Interviewer: The target is the DUF1311 domain-containing protein from Massilia atriviolacea.

Target sequence: MNVPAMKYLLLSIALFAGAAARAEPPMSESMIRAVATKMGTTPAEVRRRIGADRCERVVDEMIGCSTVYLRANEIRMEEQLARAQQRLPDAKEREKLDRAQQAWIAFRDASCAYQERAHAGRTAYPLMETACQSLMTEERTRTLRGYADCRSQGC

Starting minibinder: DDEKIREIFRQYFEIMAAIDKLREKLAEAEEESEEDESEEKAETKAQLEQNLRELRKKARELLEKLRNL

The predicted pose of the binder on its target:
Amino acid sequence: MNVPAMKYLLLSIALFAGAAARAEPPMSESMIRAVATKMGTTPAEVRRRIGADRCERVVDEMIGCSTVYLRANEIRMEEQLARAQQRLPDAKEREKLDRAQQAWIAFRDASCAYQERAHAGRTAYPLMETACQSLMTEERTRTLRGYADCRSQGC
Amino acid sequence: DDEKIREIFRQYFEIMAAIDKLREKLAEAEEESEEDESEEKAETKAQLEQNLRELRKKARELLEKLRNL
Repeated sequence: MNVPAMKYLLLSIALFAGAAARAEPPMSESMIRAVATKMGTTPAEVRRRIGADRCERVVDEMIGCSTVYLRANEIRMEEQLARAQQRLPDAKEREKLDRAQQAWIAFRDASCAYQERAHAGRTAYPLMETACQSLMTEERTRTLRGYADCRSQGC
Repeated sequence: DDEKIREIFRQYFEIMAAIDKLREKLAEAEEESEEDESEEKAETKAQLEQNLRELRKKARELLEKLRNL
């Protein structure tokens, strides 16, 4: 740890190696357990769905893989929402954030159904919708983190 | 077409896994930066944040590619 510039450079290079991501677990054990709980299944089933042979083989199995990644992003989003809620002392303000979140979820789902419509009626459509939702959820998590980390009235 | 869709999603899932791992490293770097405000820790955090932005951009580009198939 006492040669941070050299270690930092090597870490940056390693992060660009796509093959390395496949050689290590794609998701932490704590997140795997959280996803399993959210989905009402087992950690073993979650690990199976995100195994390389399932994410690369056929569209129906790829939908299962994509769903796990969406649920992981939803867990992260829910964590930041809870943090943001905890920093609001007024119940009416917490209610406003909750309403904004519910409206955003409805927007996410409708937006992805519309954006991916070229694939409607094809086997890839649920996969396209799920990927769209996952990326939007990841973006929303950053907005909610901003609310949670804010220390001023003007956030 | 099916093979092209499958290959693009293979790349997408590799990126999603990489984003996941990078988030963990960023969380560690953020904690270290709060405890040690050295220039080296700040540069490490900034580099991880830049790498994460680039991965997000690639993921969005892959989804755009899929839309046009």

Designer: The structures and outcomes here all come from prediction, with no binding measured.

Interviewer: In the first step, are the binder mutations F13M, E24Y and T44F deleterious to binding?

Designer: Yes, they are predicted to be deleterious. In helix 1, Phe13 nestles among the target's Cys55, Met62, Cys65, Ser66 and Tyr69, whereas methionine keeps only Tyr69. Tyr24 loses the glutamate's hydrogen bond to target Ser28, and position 44, in helix 2, makes no lasting contact either way. The binder also settles differently.

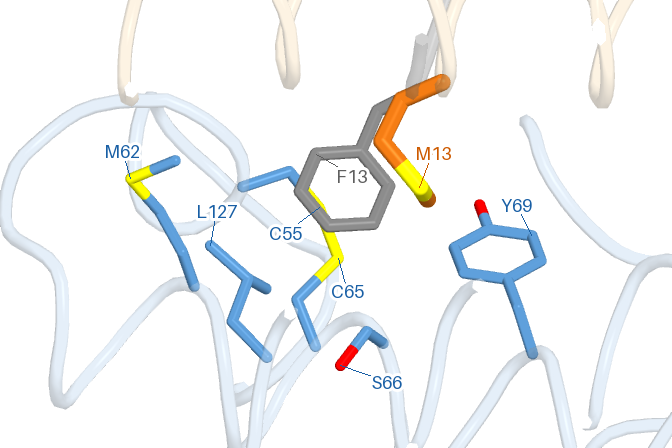
F13M near target Cys55, Met62 and Tyr69, with the old side chain gray, the new one orange and target residues blue. Each close-up shows one of several predicted models, with close polar atoms joined by dashes; a bond that most other predictions lack is treated as absent in the text.

Interviewer: Characterise the effect of F13M with E30Y.

Designer: Unfavourable: predicted binding suffers. Met13 again holds only target Tyr69, and the binder moves. Further along helix 1, Tyr30 rests against target Arg145 but cannot replace glutamate's salt bridge. The recurring mutation suggests that a flexible methionine fills the site less well than a flat ring.

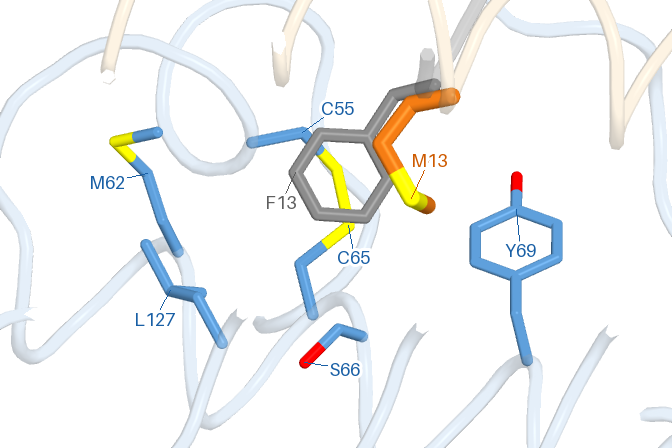
F13M beside target Met62, Cys65, Ser66 and Tyr69.

Interviewer: Could you help me understand how K21N, E30R and T44I affect recognition?

Designer: Predicted recognition looks essentially the same, so the starting design remains the incumbent. Lys21, in helix 1, only grazes the target, while asparagine hydrogen-bonds to the backbone of target Pro25. Arg30 trades the salt bridge with target Arg145 for contact between like charges, and Ile44 stays uninvolved. Gain and loss may cancel.

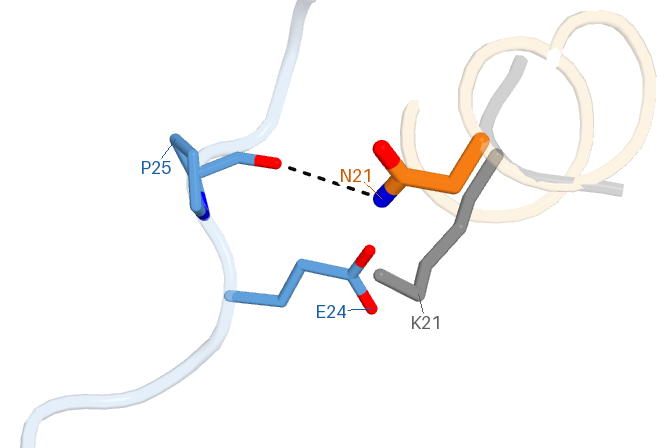
K21N with target Glu24 and Pro25.

Interviewer: Do L48T and L63E compromise binding relative to the incumbent?

Designer: Yes, in the model they do. Both lie in helix 2, where position 48 has no lasting contact. Leu63 covers the target's Ala131, Cys132 and Leu135. Glutamate loses Ala131 and brings negative charge near target Glu116, plausibly a poor fit for this greasy patch, and the binder repositions.

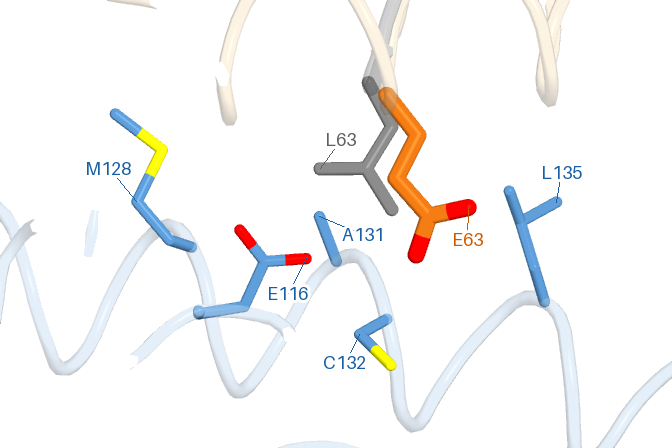
L63E among target Glu116, Ala131, Cys132 and Leu135.

Interviewer: Are K21G and L69V deleterious?

Designer: No, they are predicted to be neutral, and neither is kept. Gly21 gives up a glancing contact, and the binder's terminal residue 69 brushes target His119 and Arg122 as either leucine or valine. There seems little to lose at these margins.

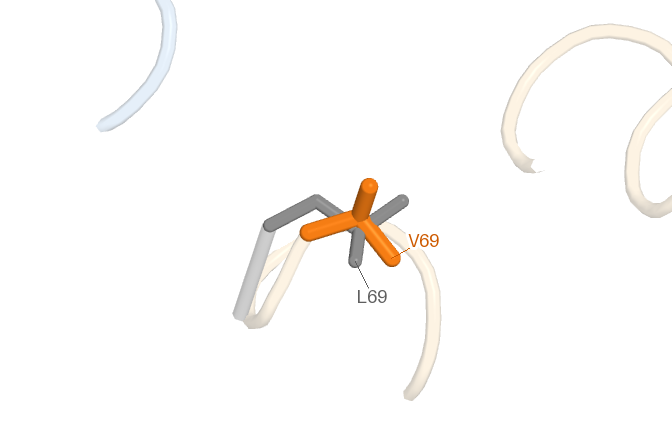
L69V, with no target residue close enough to be drawn.

Interviewer: How would you characterise F13W with L48E?

Designer: Unfavourable: modelled binding suffers. Trp13 retains the target's Ser66 and Tyr69 but loses Cys55, Met62 and Cys65, and the binder shifts. Glu48, like the leucine, stays out of the interface. The larger ring may not fit, so aromatic character alone seems insufficient.

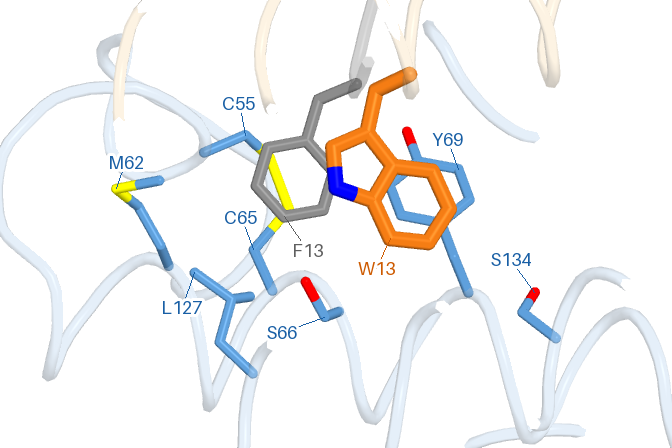
F13W with target Cys55, Met62, Cys65, Ser66 and Tyr69.

Interviewer: What do F9W and R56M do to recognition?

Designer: Predicted recognition improves, and this becomes the incumbent. In helix 1, Trp9 offers a broader ring to the same target residues as phenylalanine: Met62, Leu127, Met128 and Ala131. In helix 2, Arg56 pairs with target Glu138 but also lies near positive Arg142. Methionine gives up both attraction and repulsion, lying against target Leu135 and Glu138. As the binder resettles, its Glu30 gains target Gln80 and Arg83. Either mutation could be responsible.

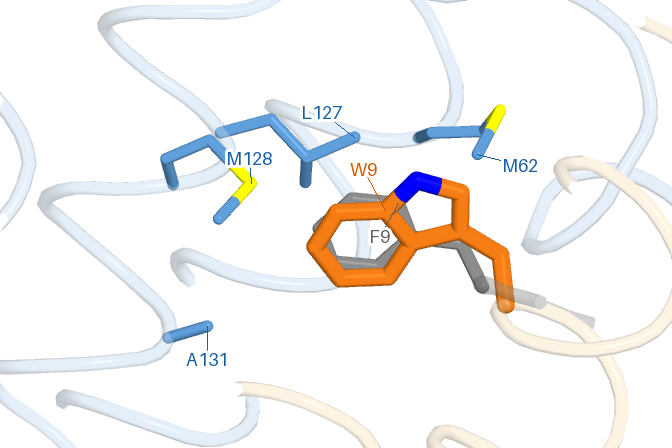
F9W against target Met62, Leu127, Met128 and Ala131.

Interviewer: Do F13M, I19K and K41I compromise binding relative to that incumbent?

Designer: Yes, severely, according to the prediction. Met13 keeps just the target's Cys55 and Tyr69. In helix 1, Lys19 turns isoleucine's faint contact with target Glu138 into a salt bridge, while position 41, in helix 2, remains uninvolved. The binder moves, and its Trp9 loses target Met128.

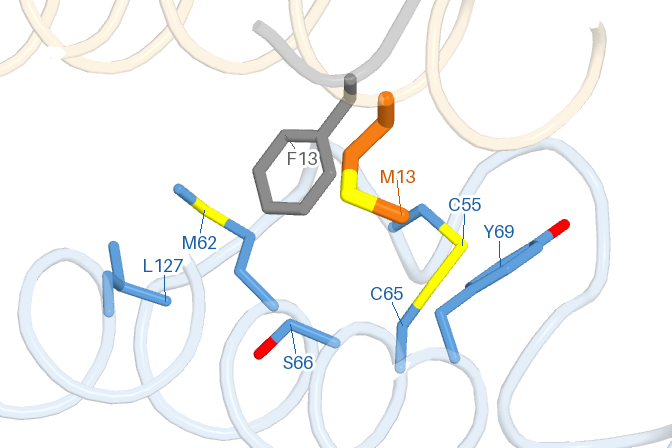
F13M near target Cys55, Met62, Ser66 and Tyr69.

Interviewer: Are F13M and I19K deleterious without K41I?

Designer: Yes, the predicted loss is again large, so it does not require K41I. Met13 and Lys19 make the same contacts as in the previous step. The salt bridge evidently cannot rescue the pair, and lysine may itself contribute to the damage.

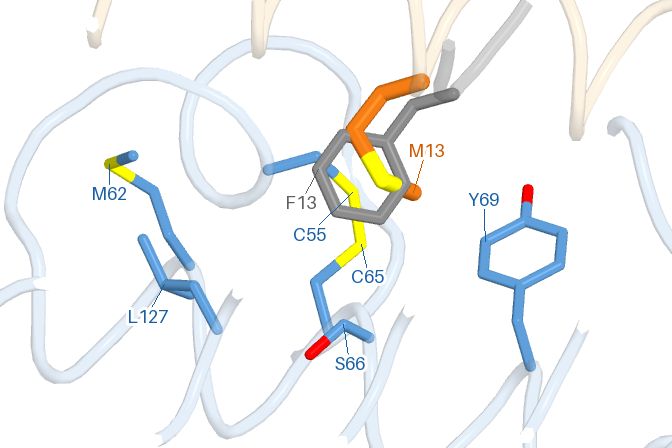
F13M with target Cys55, Cys65 and Tyr69.

Interviewer: Characterise the effect of L26S and E34H.

Designer: Neutral: predicted binding is about level, and the incumbent stays. In helix 1, Ser26 replaces leucine's packing against target Arg145 with a hydrogen bond. His34 loses glutamate's salt bridge to target Arg83, but binder Asp20 and Glu49 pair with target Arg76 and Arg145, respectively. These polar contacts may be interchangeable.

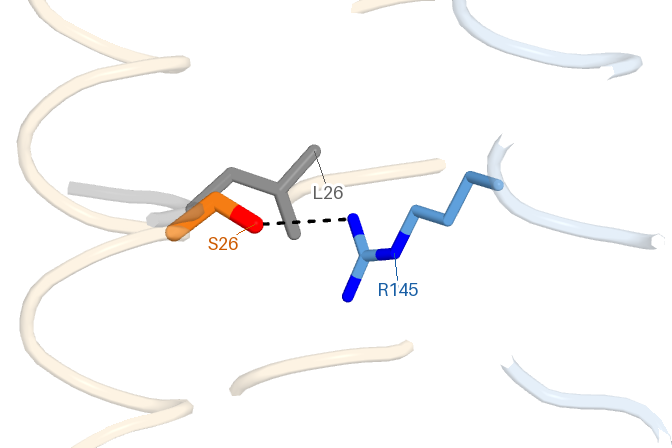
L26S beside target Arg145.

Interviewer: Help me understand the effect of K45H, E49K and L63Q on recognition.

Designer: Recognition is predicted to suffer. In helix 2, the salt bridge to target Asp149 passes from position 45 to Lys49. Gln63 hydrogen-bonds to target Glu116 and keeps Leu135, but loses leucine's contacts with Met128, Ala131 and Cys132. That lost nonpolar cover is a plausible cause, though it is not isolated.

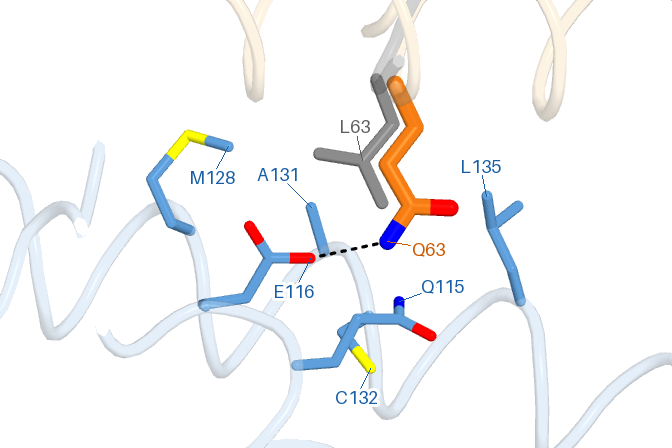
L63Q with target Glu116, Met128, Ala131, Cys132 and Leu135.

Interviewer: Do E30R and L63A compromise binding?

Designer: Yes, computed binding falls below the incumbent's. Ala63 is too short to do more than skim the patch leucine covers. Arg30 forfeits glutamate's hydrogen bond to target Gln80 and its salt bridges to Arg83 and Arg145. E30R was tolerated earlier, but Glu30 had fewer partners then, so both mutations may matter.

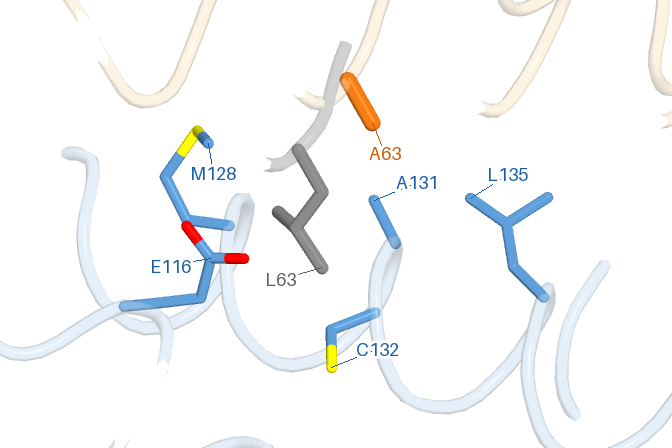
L63A facing target Met128, Ala131, Cys132 and Leu135.

Interviewer: Are M16Q, R23M and R53L deleterious?

Designer: No, they are predicted to be advantageous, and all pass into a new incumbent. In helix 1, Gln16 keeps methionine's contact with target Tyr69 and adds a hydrogen bond to Glu138. Met23 gives up arginine's bonds to target Asn73 and Glu138, but lies along Arg76, Glu138 and Thr141 without repelling Arg76. In helix 2, Leu53 still touches target Arg142, now without a like charge. Removing positive charges beside the target's arginines may be what helps.

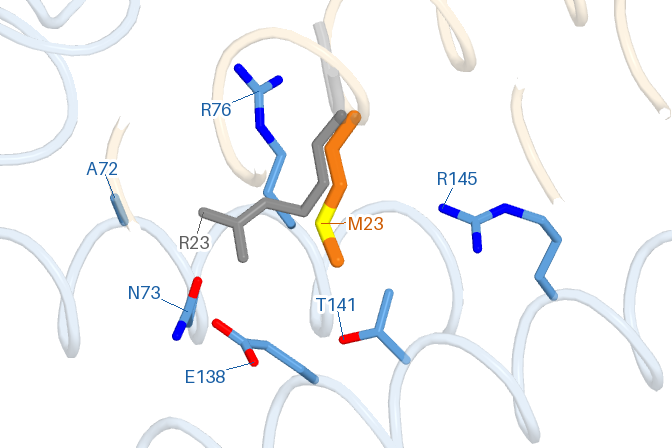
R23M among target Asn73, Arg76, Glu138 and Thr141.

Interviewer: How would you characterise D20L with R60Q?

Designer: Neutral: expected binding hardly changes, and neither is adopted. In helix 1, Leu20 exchanges aspartate's salt bridge with target Arg76 for packing against Tyr69, Ala72 and Asn73. In helix 2, Gln60 turns a salt bridge with target Glu139 into a hydrogen bond and touches Leu135. The new contacts seem to compensate.

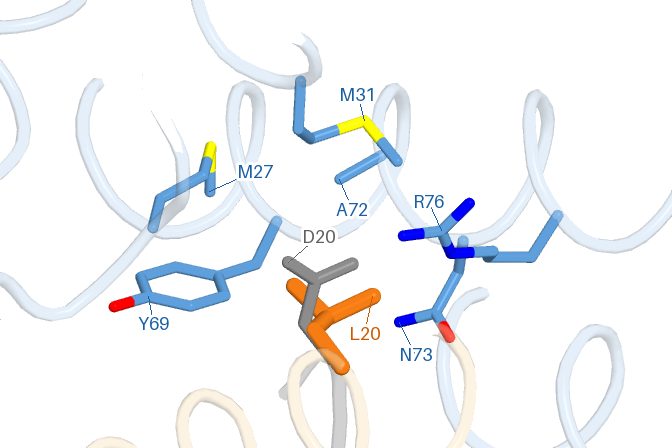
D20L with target Tyr69, Ala72, Asn73 and Arg76.

Interviewer: How do R10I, L53Y and L63K affect recognition?

Designer: Predicted recognition is much the same, so the incumbent stands. Ile10, in helix 1, still touches target Glu56, and Tyr53 still meets target Arg142. Lys63 preserves leucine's contacts with the target's Met128, Ala131, Cys132 and Leu135 while forming a salt bridge to Glu116. Its long hydrocarbon stem apparently supplies cover that glutamate, glutamine and alanine do not.

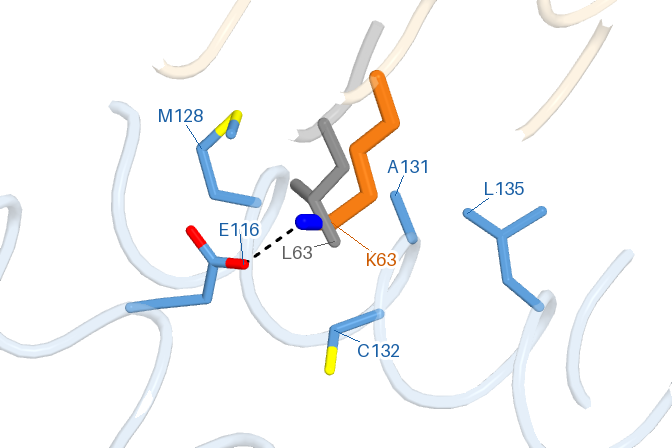
L63K with target Glu116, Met128, Ala131, Cys132 and Leu135.

Interviewer: Do F13D and I19K compromise binding relative to the incumbent?

Designer: Yes, the model says they do. Asp13 abandons the ring's contacts and sits by target Glu56, a like charge. Lys19 again pairs with target Glu138, while binder Gln16 loses its hydrogen bond to that residue, perhaps through competition.

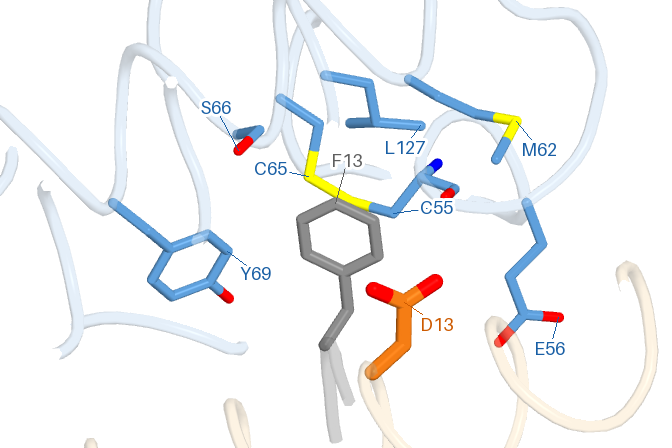
F13D near target Cys55, Glu56 and Tyr69.

Interviewer: Are F13N, Q16S and E24D deleterious?

Designer: Yes, and the predicted penalty is large. Asn13 hydrogen-bonds to the backbone of target Cys55 but loses the ring's packing. Ser16 reaches neither Tyr69 nor Glu138 on the target. Asp24 gains a salt bridge to target Arg76, which glutamate only skirts. Uncovering Tyr69 at both 13 and 16 probably outweighs these polar gains.

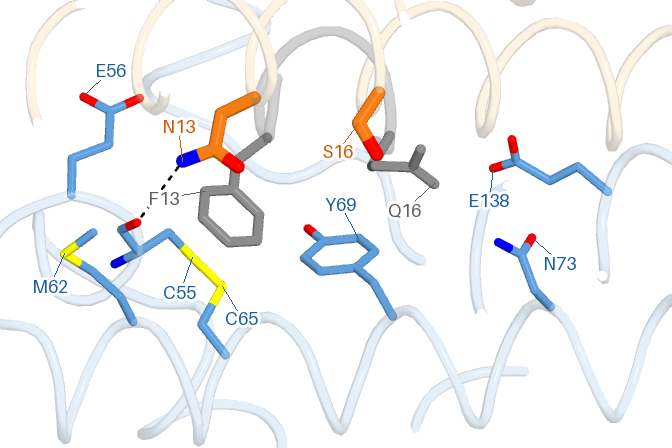
F13N and Q16S with target Cys55, Tyr69 and Glu138.

Interviewer: Characterise the effect of Q16A with D20L.

Designer: Neutral: predicted binding is essentially unaltered, and the incumbent stays. Ala16 still touches target Tyr69 but loses the hydrogen bond to Glu138. Leu20 again swaps the bridge to target Arg76 for Tyr69, Ala72 and Asn73. Gln16's hydrogen bond therefore seems dispensable, at least alongside Leu20.

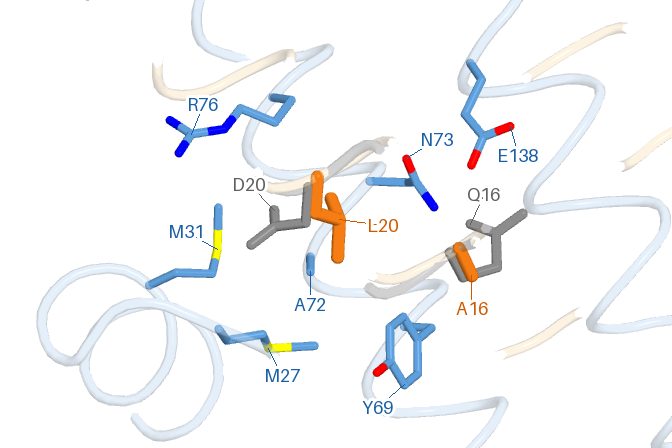
D20L and Q16A with target Tyr69, Ala72, Asn73, Arg76 and Glu138.

Interviewer: Which design is best overall?

Designer: The one carrying F9W, M16Q, R23M, R53L and R56M. It is predicted to bind far better than the start, and its interface is modelled with confidence.

Final sequence: DDEKIREIWRQYFEIQAAIDKLMEKLAEAEEESEEDESEEKAETKAQLEQNLLELMKKARELLEKLRNL

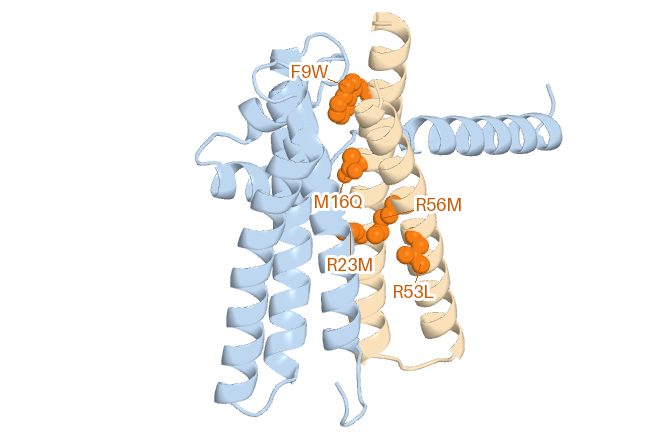
The final complex, with the target pale blue, the binder pale orange and side chains that differ from the start as orange spheres.

Interviewer: What does this target want from a binder?

Designer: The predictions favour a well-fitted nonpolar core: tryptophan at binder position 9 against target Met62, Leu127, Met128 and Ala131, and phenylalanine at 13 against target Cys55, Cys65, Ser66 and Tyr69. Position 63 needs enough hydrocarbon to cover the target's Met128, Ala131, Cys132 and Leu135, which leucine or lysine supplies.

Around that core, they favour uncharged side chains at binder positions 23, 53 and 56, where arginines faced target Arg76 and Arg142, although those mutations are never isolated. Glutamine or alanine at 16 maintains contact with target Tyr69, and Glu30 complements target Arg83 and Arg145. Binder positions 20, 21, 26 and 60 look more forgiving.

Avoid replacing Phe13, since every design that does so is predicted to fare worse, and be wary of glutamate, glutamine or alanine at 63. In these models, an added salt bridge or hydrogen bond does not make up for lost packing in the core.